Biochemist: The target is a short chain dehydrogenase from Bacillales, possibly just one domain of it.

Target sequence: MDKTVVITGSNSGIGKAAAFRFAEEGYRVVMACRNLEKSKTVQQEIIKATNHPQIDLLALDISSFESIHRFHSYVNEAYPKIDILTIMQPF

Starting minibinder: MNLLIHIIIINGGKIVYIPIKLKDNDEDDPDSMEEIKKKAGISKDDTDEEIVNKIIDYVIKLA

Computed backbone of the complex, before any changes:
């Protein structure tokens, strides 16, 4: 499978569950998270549980325009296509 | 929890947007998401985990 999903807020809760599920389906999962130390633990947990090594981790703070701009620039350069974008927005 | 999930599917230049609103309280929101819930098979009794799984199944079909 050559499909890629970006999931914000994927180190906990619903976002983490979604990352597990897409990894089980064979997607390359890009975890876009604010706390990289916590997220690295979750990334390794998903890899181990699913035996799927295509779990990438990138920094993103959705409350910061500068963070969003850097993320957008990096993703446009590093990934030839993104098939699904999943954004977790607490309200 | 109070969470708005935005799912954007990019399929050969076509964009499909699926908003999902999860709320703690039991006040019924009158139909903002009923079409999506019906297509994904989401019921009032579903847990948050069941809702996520059903939405992801539906999204994968569209992708």
């Amino acid at each position: 499978m050559d499909k890629t999903v970006v999931i914000t807020g994927s180190n906990s809760g619903i976002g983490k569950a979604a990352a597990f599920r897409f990894a089980e389906e064979g997607y390359r999962v890009v975890m876009a998270c604010r706390n990289l130390e916590k997220s690295k633990t979750v990334q390794q947990e998903i890899i181990k549980a699913t035996n799927h090594p295509q779990i990438d981790l990138l920094a993103l703070d959705i409350s910061s325009f500068e963070s969003i701009h850097r993320f957008h620039s990096y993703v446009n350069e590093a990934y030839p296509k993104i098939d699904i974008l999943t954004i977790m927005q607490p309200f | 929890m109070n969470l708005l999930i935005h799912i954007i599917i990019i399929n050969g230049g076509k964009i499909v947007y699926i908003p999902i609103k999860l709320k703690d309280n039991d006040e019924d929101d009158p139909d903002s998401m009923e079409e999506i819930k019906k297509k994904a098979g989401i019921s009032k009794d579903d847990t948050d985990e069941e809702i996520v799984n059903k939405i992801i199944d539906y999204v994968i079909k569209l992708a």

Structural biologist: All structures and binding effects discussed here are computed, not measured.

Biochemist: What does the binder mutation I60T do?

Structural biologist: I60, in the binder's second helix, rests against the target's F22, E25 and Y27. Predicted affinity is about the same with threonine, so the parent sequence stays. T60 reaches the same residues, probably because it keeps a branched shape, and small contacts appear elsewhere, including binder V52 with target A17.

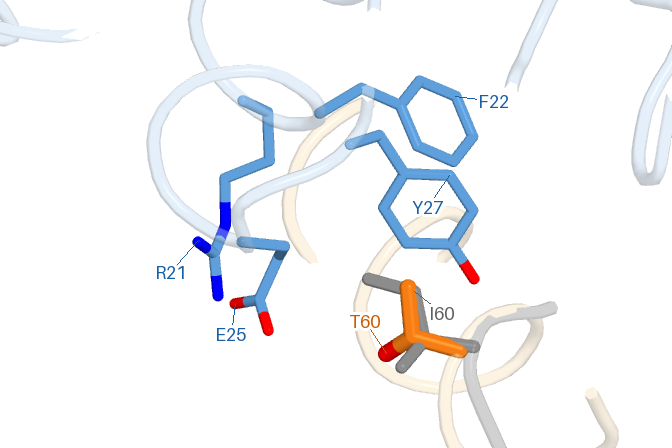
I60T beside target R21, F22, E25 and Y27, with the old side chain in gray, the new in orange and target residues in blue. The close-ups each come from a single predicted structure, whose polar contacts are dashed; the text goes by what most predictions agree on, which may be fewer bonds.

Biochemist: And I9N, in the binder's first strand?

Structural biologist: I9 only grazes the target's D83. Predicted affinity falls sharply, and no reliable bound pose emerges. Asparagine is polar and less suited to strands, so it may unsettle this one, whose backbone pairs with a strand of the target.

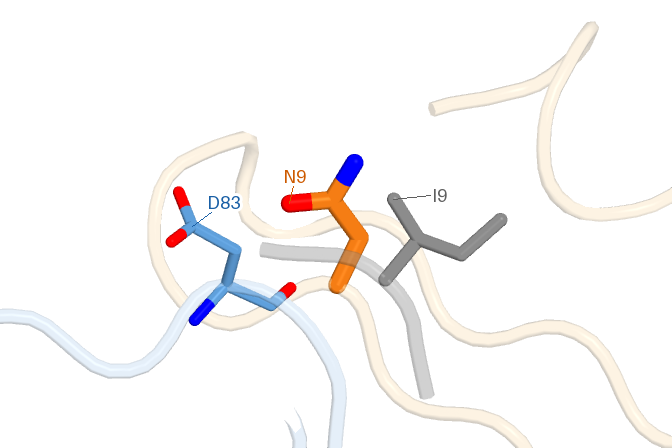
I9N near target D83.

Biochemist: What about I60W?

Structural biologist: This replaces the isoleucine lying on target F22, E25 and Y27. The design badly underperforms in silico, with no trustworthy placement of the binder. Since threonine is tolerated, the likely problem is that tryptophan is too bulky for the site.

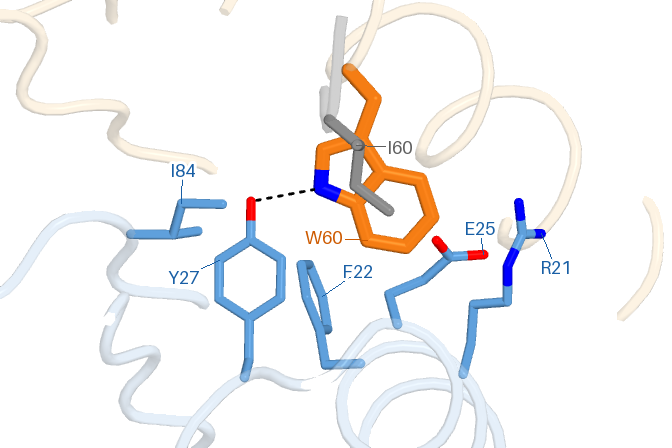
I60W with target R21, F22, E25, Y27 and I84.

Biochemist: How does I9H fare?

Structural biologist: Again the isoleucine skimming target D83 is replaced, and predicted affinity is lower. H9 settles against target I84, while the binder's last residue, A63, loses both its contact with I84 and its backbone hydrogen bond to target K3. The ring may displace the binder's tail.

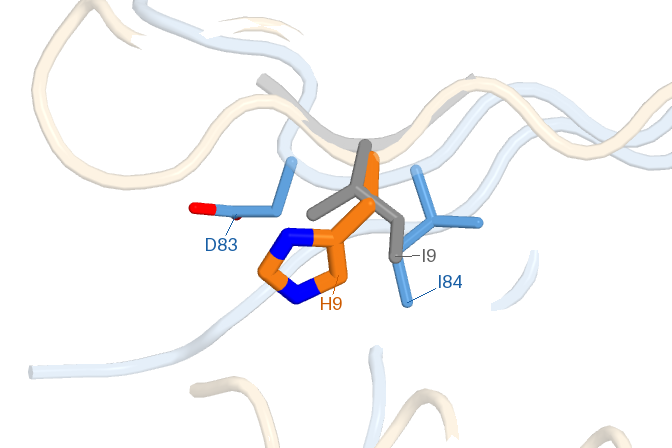
I9H beside target D83 and I84.

Biochemist: What happens with N2Y?

Structural biologist: N2, in the binder's opening loop, lies against target F91, and their backbones share a hydrogen bond. Predicted affinity is much lower with tyrosine. Both interactions persist, so the contacts don't explain the loss.

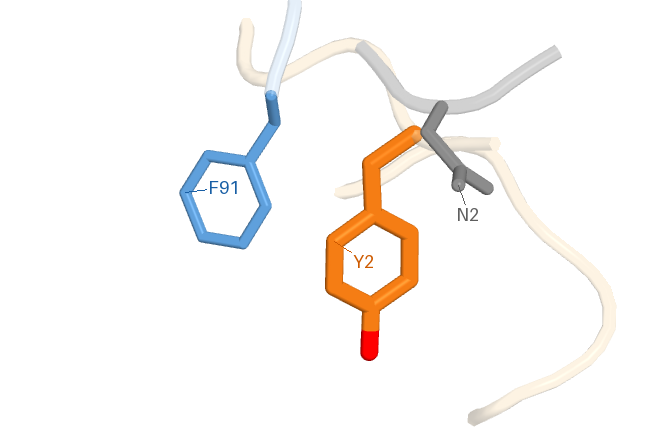
N2Y next to target F91.

Biochemist: And L22P, in the binder's second strand?

Structural biologist: L22 brushes the target's I14 and F91. Predicted affinity falls steeply. P22 has no lasting target contact, and although binder I5 gains target I14, binder K21 leaves F91 and A63 leaves I84. Proline lacks a backbone amide hydrogen and probably distorts the strand.

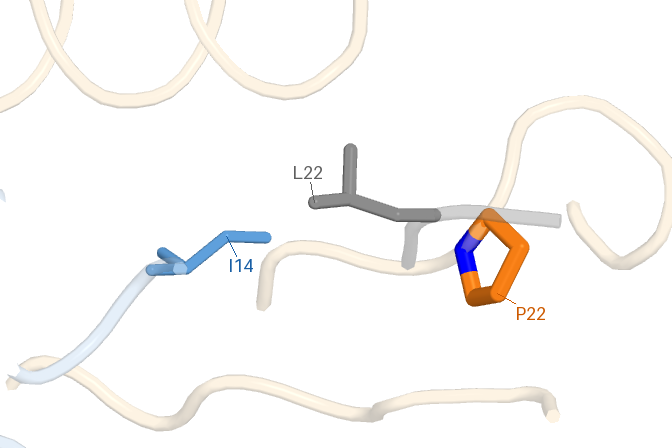
L22P near target I14.

Biochemist: What does I7T do?

Structural biologist: I7, in the binder's first strand, lightly touches target I84, L85 and T86. The design outperforms in silico by a wide margin and becomes the parent sequence. T7 touches those residues just as lightly, while binder H6 now leans on target Q89 and binder L22 on target I14. Those gains also appear with I60T, so they can't explain much. Perhaps a smaller side chain that still suits a strand lets the two chains fit together more easily.

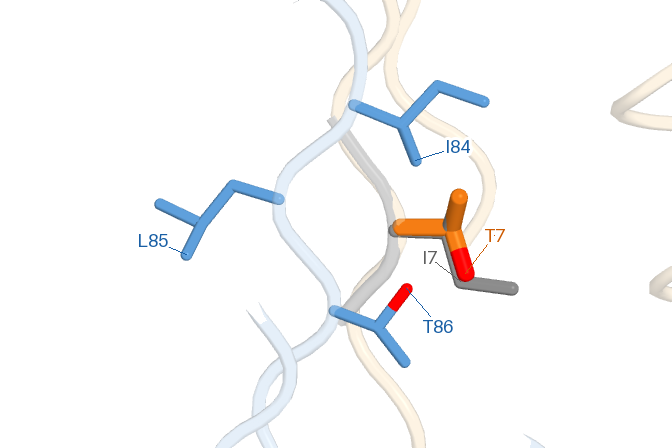
I7T alongside target I84, L85 and T86.

Biochemist: With T7 in place, what about H6D?

Structural biologist: H6 pairs its backbone with target I87, lies against I87 and Q89, and hydrogen-bonds to Q89. Predicted affinity falls. D6 keeps only the backbone bond, and binder L4 and L22 lose their packing on target Q89 and I14, respectively. Binder T7 gains a hydrogen bond to target T86, but that apparently can't make up for the ring's reach and surface.

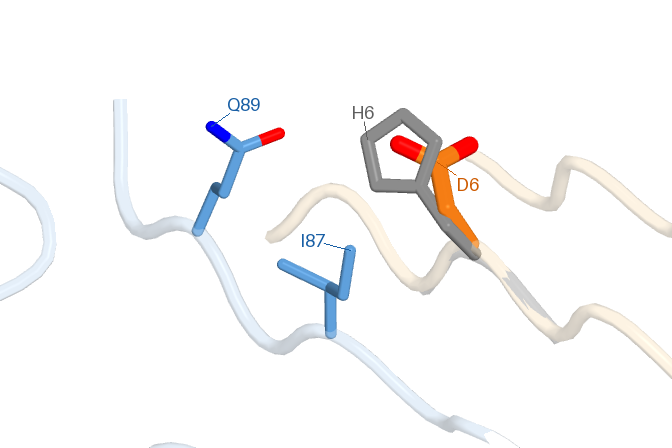
H6D with target I87 and Q89.

Biochemist: How does I10F compare?

Structural biologist: Binder I10 forms a backbone hydrogen bond with target D83. Predicted affinity is essentially unchanged, so isoleucine stays. F10 keeps the bond and adds side-chain contact with D83, but an aromatic ring probably gains little from an aspartate.

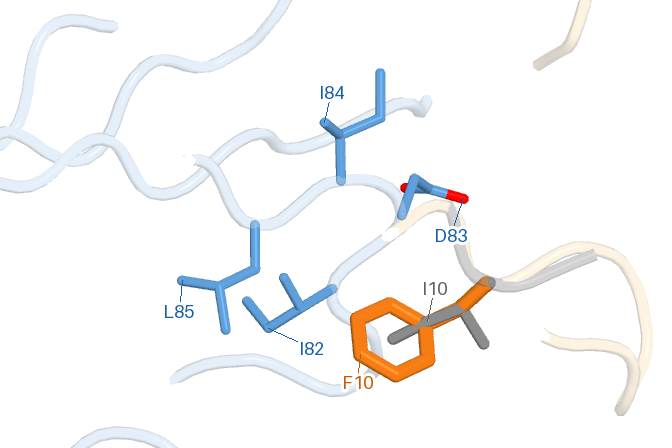
I10F beside target I82, D83, I84 and L85.

Biochemist: And D28G?

Structural biologist: D28 sits in a binder loop with no persistent target contact. The design underperforms in silico. G28 makes no steady contact either, so the interface offers no explanation; glycine may loosen the loop.

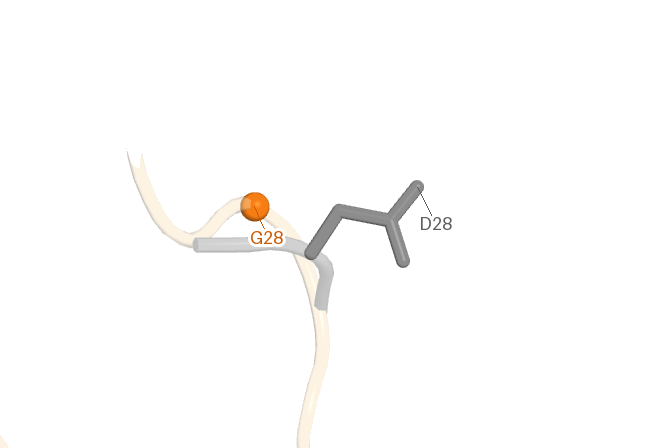
D28G, with no target residue close enough to draw.

Biochemist: What comes of T7Q?

Structural biologist: T7 makes glancing contact with target I84, L85 and T86. Predicted affinity is far lower with glutamine, and no dependable pose is found. Polarity alone is therefore unlikely to be threonine's advantage. Its ranking above both isoleucine and glutamine suggests that space is tight here.

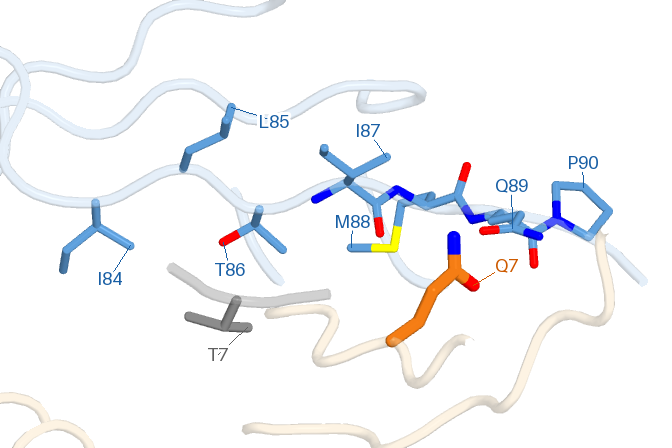
T7Q laid onto the parent sequence's pose, with the target strand from I84 to P90.

Biochemist: What about V52L, in the binder's second helix?

Structural biologist: V52 rests on target I14. Predicted affinity rises, and this design becomes the parent sequence. L52 keeps I14 and extends to A17 and A18 on the same target helix. Alanines leave room for a neighbor, and the longer hydrophobic side chain probably fills it.

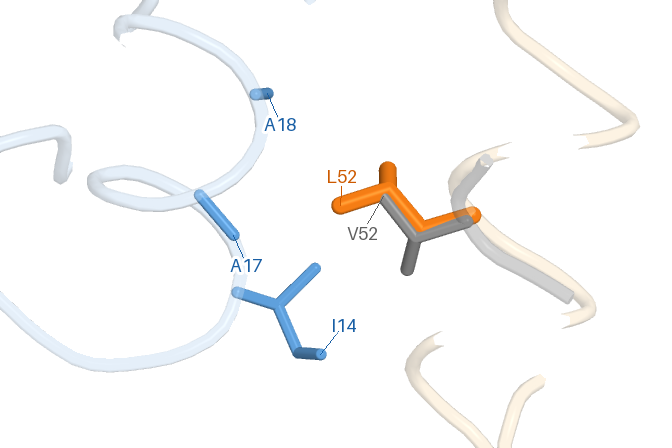
V52L against target I14, A17 and A18.

Biochemist: And L52F at that position?

Structural biologist: Leucine covers target I14, A17 and A18. With phenylalanine, predicted affinity falls a long way, so L52 stays. F52 touches the same residues, but binder I56 loses target A18 and binder I60 loses target Y27, while binder V59 picks up target F22. The rigid ring seems to overfill the site and shift the helix.

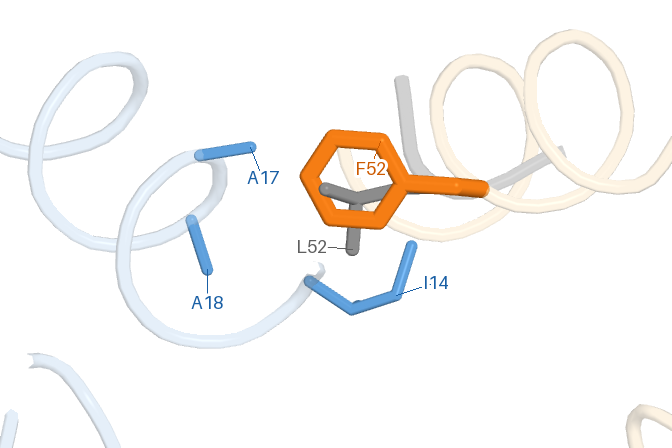
L52F against target I14, A17 and A18.

Biochemist: What does D48P do?

Structural biologist: D48, early in that binder helix, scarcely reaches target I14. The design performs about equally in silico and isn't kept. P48 is just as peripheral, and proline is often tolerated at the start of a helix, which may be why it costs so little.

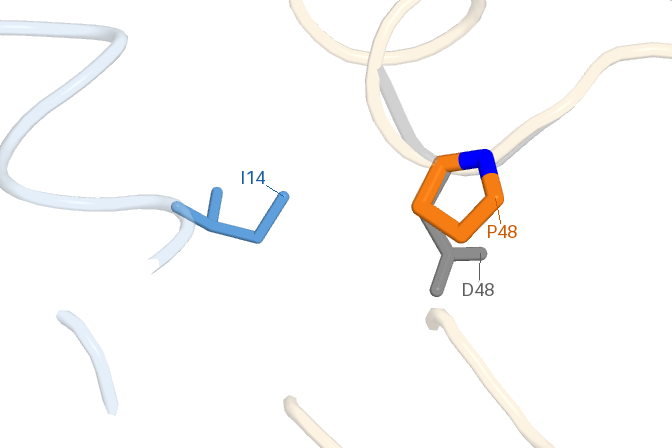
D48P near target I14.

Biochemist: How about N2Q?

Structural biologist: N2 still has its backbone bond and packing with target F91. Predicted affinity holds level, and asparagine stays. Q2 preserves both interactions. Given the tyrosine result, a polar amide may suit this position better than a large ring does.

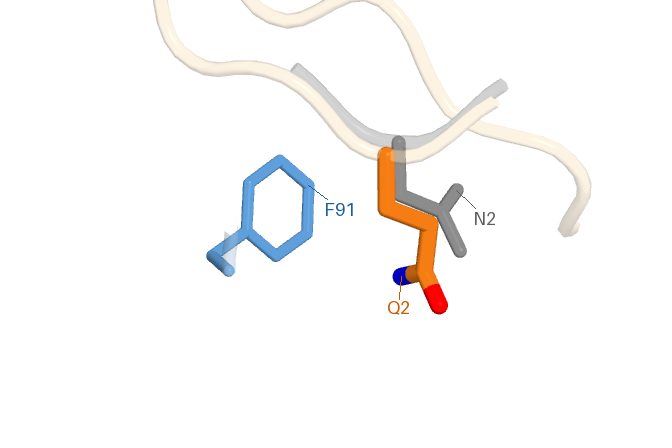
N2Q next to target F91.

Biochemist: What does I10F do now that the parent sequence has L52?

Structural biologist: I10 again contributes its backbone bond to target D83. Predicted affinity hardly moves, and the mutation is left out. F10 keeps the bond and now touches target L85 as well as D83, which suggests that the backbone matters more here than extra side-chain surface.

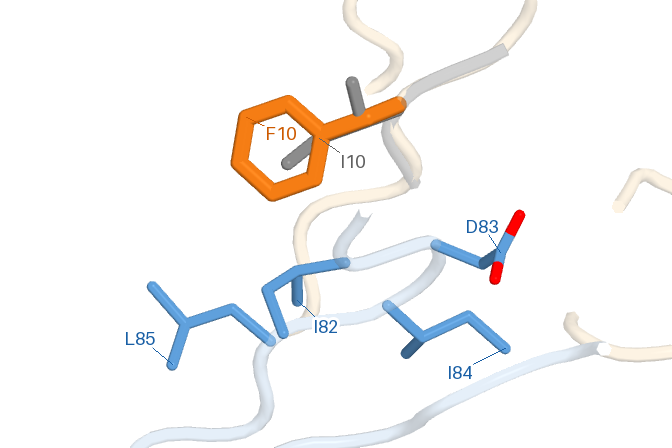
I10F in the L52 background, beside target I82, D83, I84 and L85.

Biochemist: And I8Y?

Structural biologist: Binder I8 pairs its backbone with target L85 and lies against that residue. The design matches the parent sequence in silico, so I8 remains. Y8 retains both interactions; this position apparently has room for a ring but gains nothing from it.

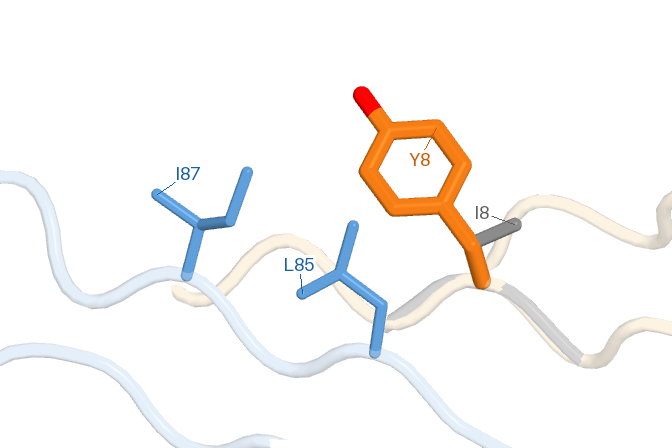
I8Y with target L85 and I87.

Biochemist: What happens with I9V?

Structural biologist: I9 has only its faint contact with target D83. Predicted affinity is similar, and the parent sequence stands. V9 is equally marginal at the interface. Unlike asparagine and histidine, valine is hydrophobic and beta-branched like isoleucine, so it probably supports the binder's strand just as well.

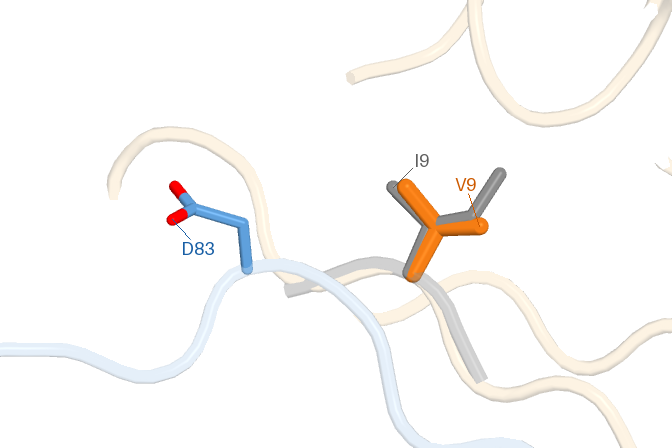
I9V near target D83.

Biochemist: And A63S?

Structural biologist: A63 touches target I84, and its backbone hydrogen-bonds to target K3. Predicted affinity shows no clear change, so alanine stays. S63 only skims target K3, Y27 and I84, which suggests that the tail's contacts are dispensable. Their loss is then unlikely to be the whole explanation for I9H.

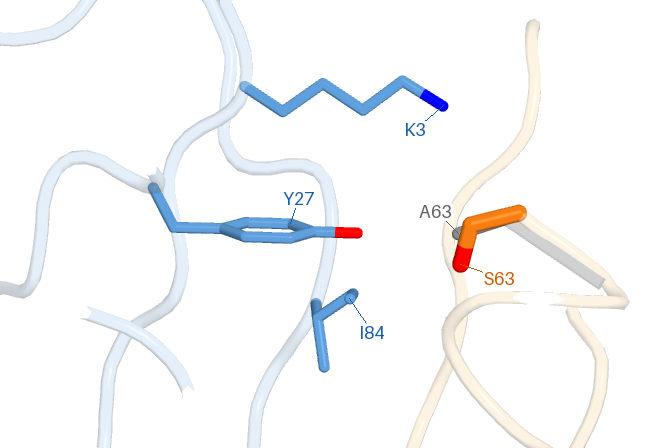
A63S near target K3, Y27 and I84.

Biochemist: Which design is best overall?

Structural biologist: The one carrying I7T/V52L. Its predicted affinity is much higher than the starting binder's, and its interface is modelled with confidence.

Final sequence: MNLLIHTIIINGGKIVYIPIKLKDNDEDDPDSMEEIKKKAGISKDDTDEEILNKIIDYVIKLA

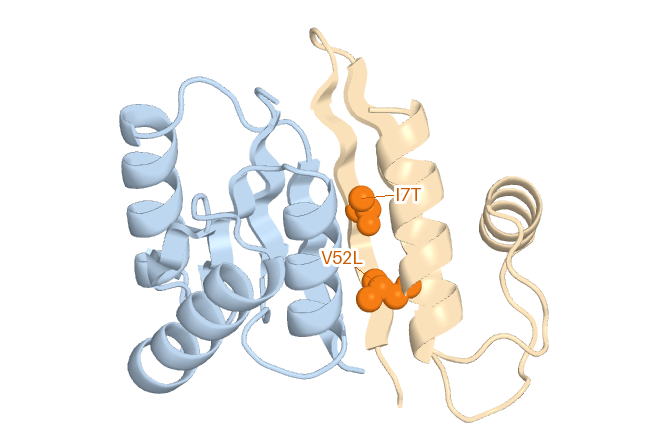
The whole final complex, with the target in pale blue, the binder in pale orange and the side chains of T7 and L52 as orange spheres.

Biochemist: So what does this target want from a binder?

Structural biologist: The predictions favor a strand and a helix working together. Along the strand and the loop before it, binder positions 2, 4, 6, 8 and 10 pair their backbones with target F91, Q89, I87, L85 and D83, respectively. Binder L3 and I5 add hydrophobic packing on target M88. Histidine is preferred over aspartate at position 6, where it reaches target I87 and Q89. Position 7 favors a small threonine, position 9 isoleucine or valine, and position 2 asparagine or glutamine. Positions 8 and 10 accept aromatic rings without predicted benefit.

On the helix, the predictions favor medium-sized, mostly hydrophobic side chains. Leucine is the best fit tried at binder position 52, against target I14, A17 and A18. Binder I56 covers target A18, R21 and F22, V59 meets target I84, and isoleucine or threonine at 60 meets target F22, E25 and Y27. Binder D57 adds a salt bridge to target R21, though its value is untested.

The predictions argue against large rings at binder positions 2, 52 and 60, glutamine at 7, asparagine or histidine at 9, proline at 22 and glycine at 28. Several of these positions have little or no contact with the target, so preserving the binder's own shape appears to matter alongside filling the interface.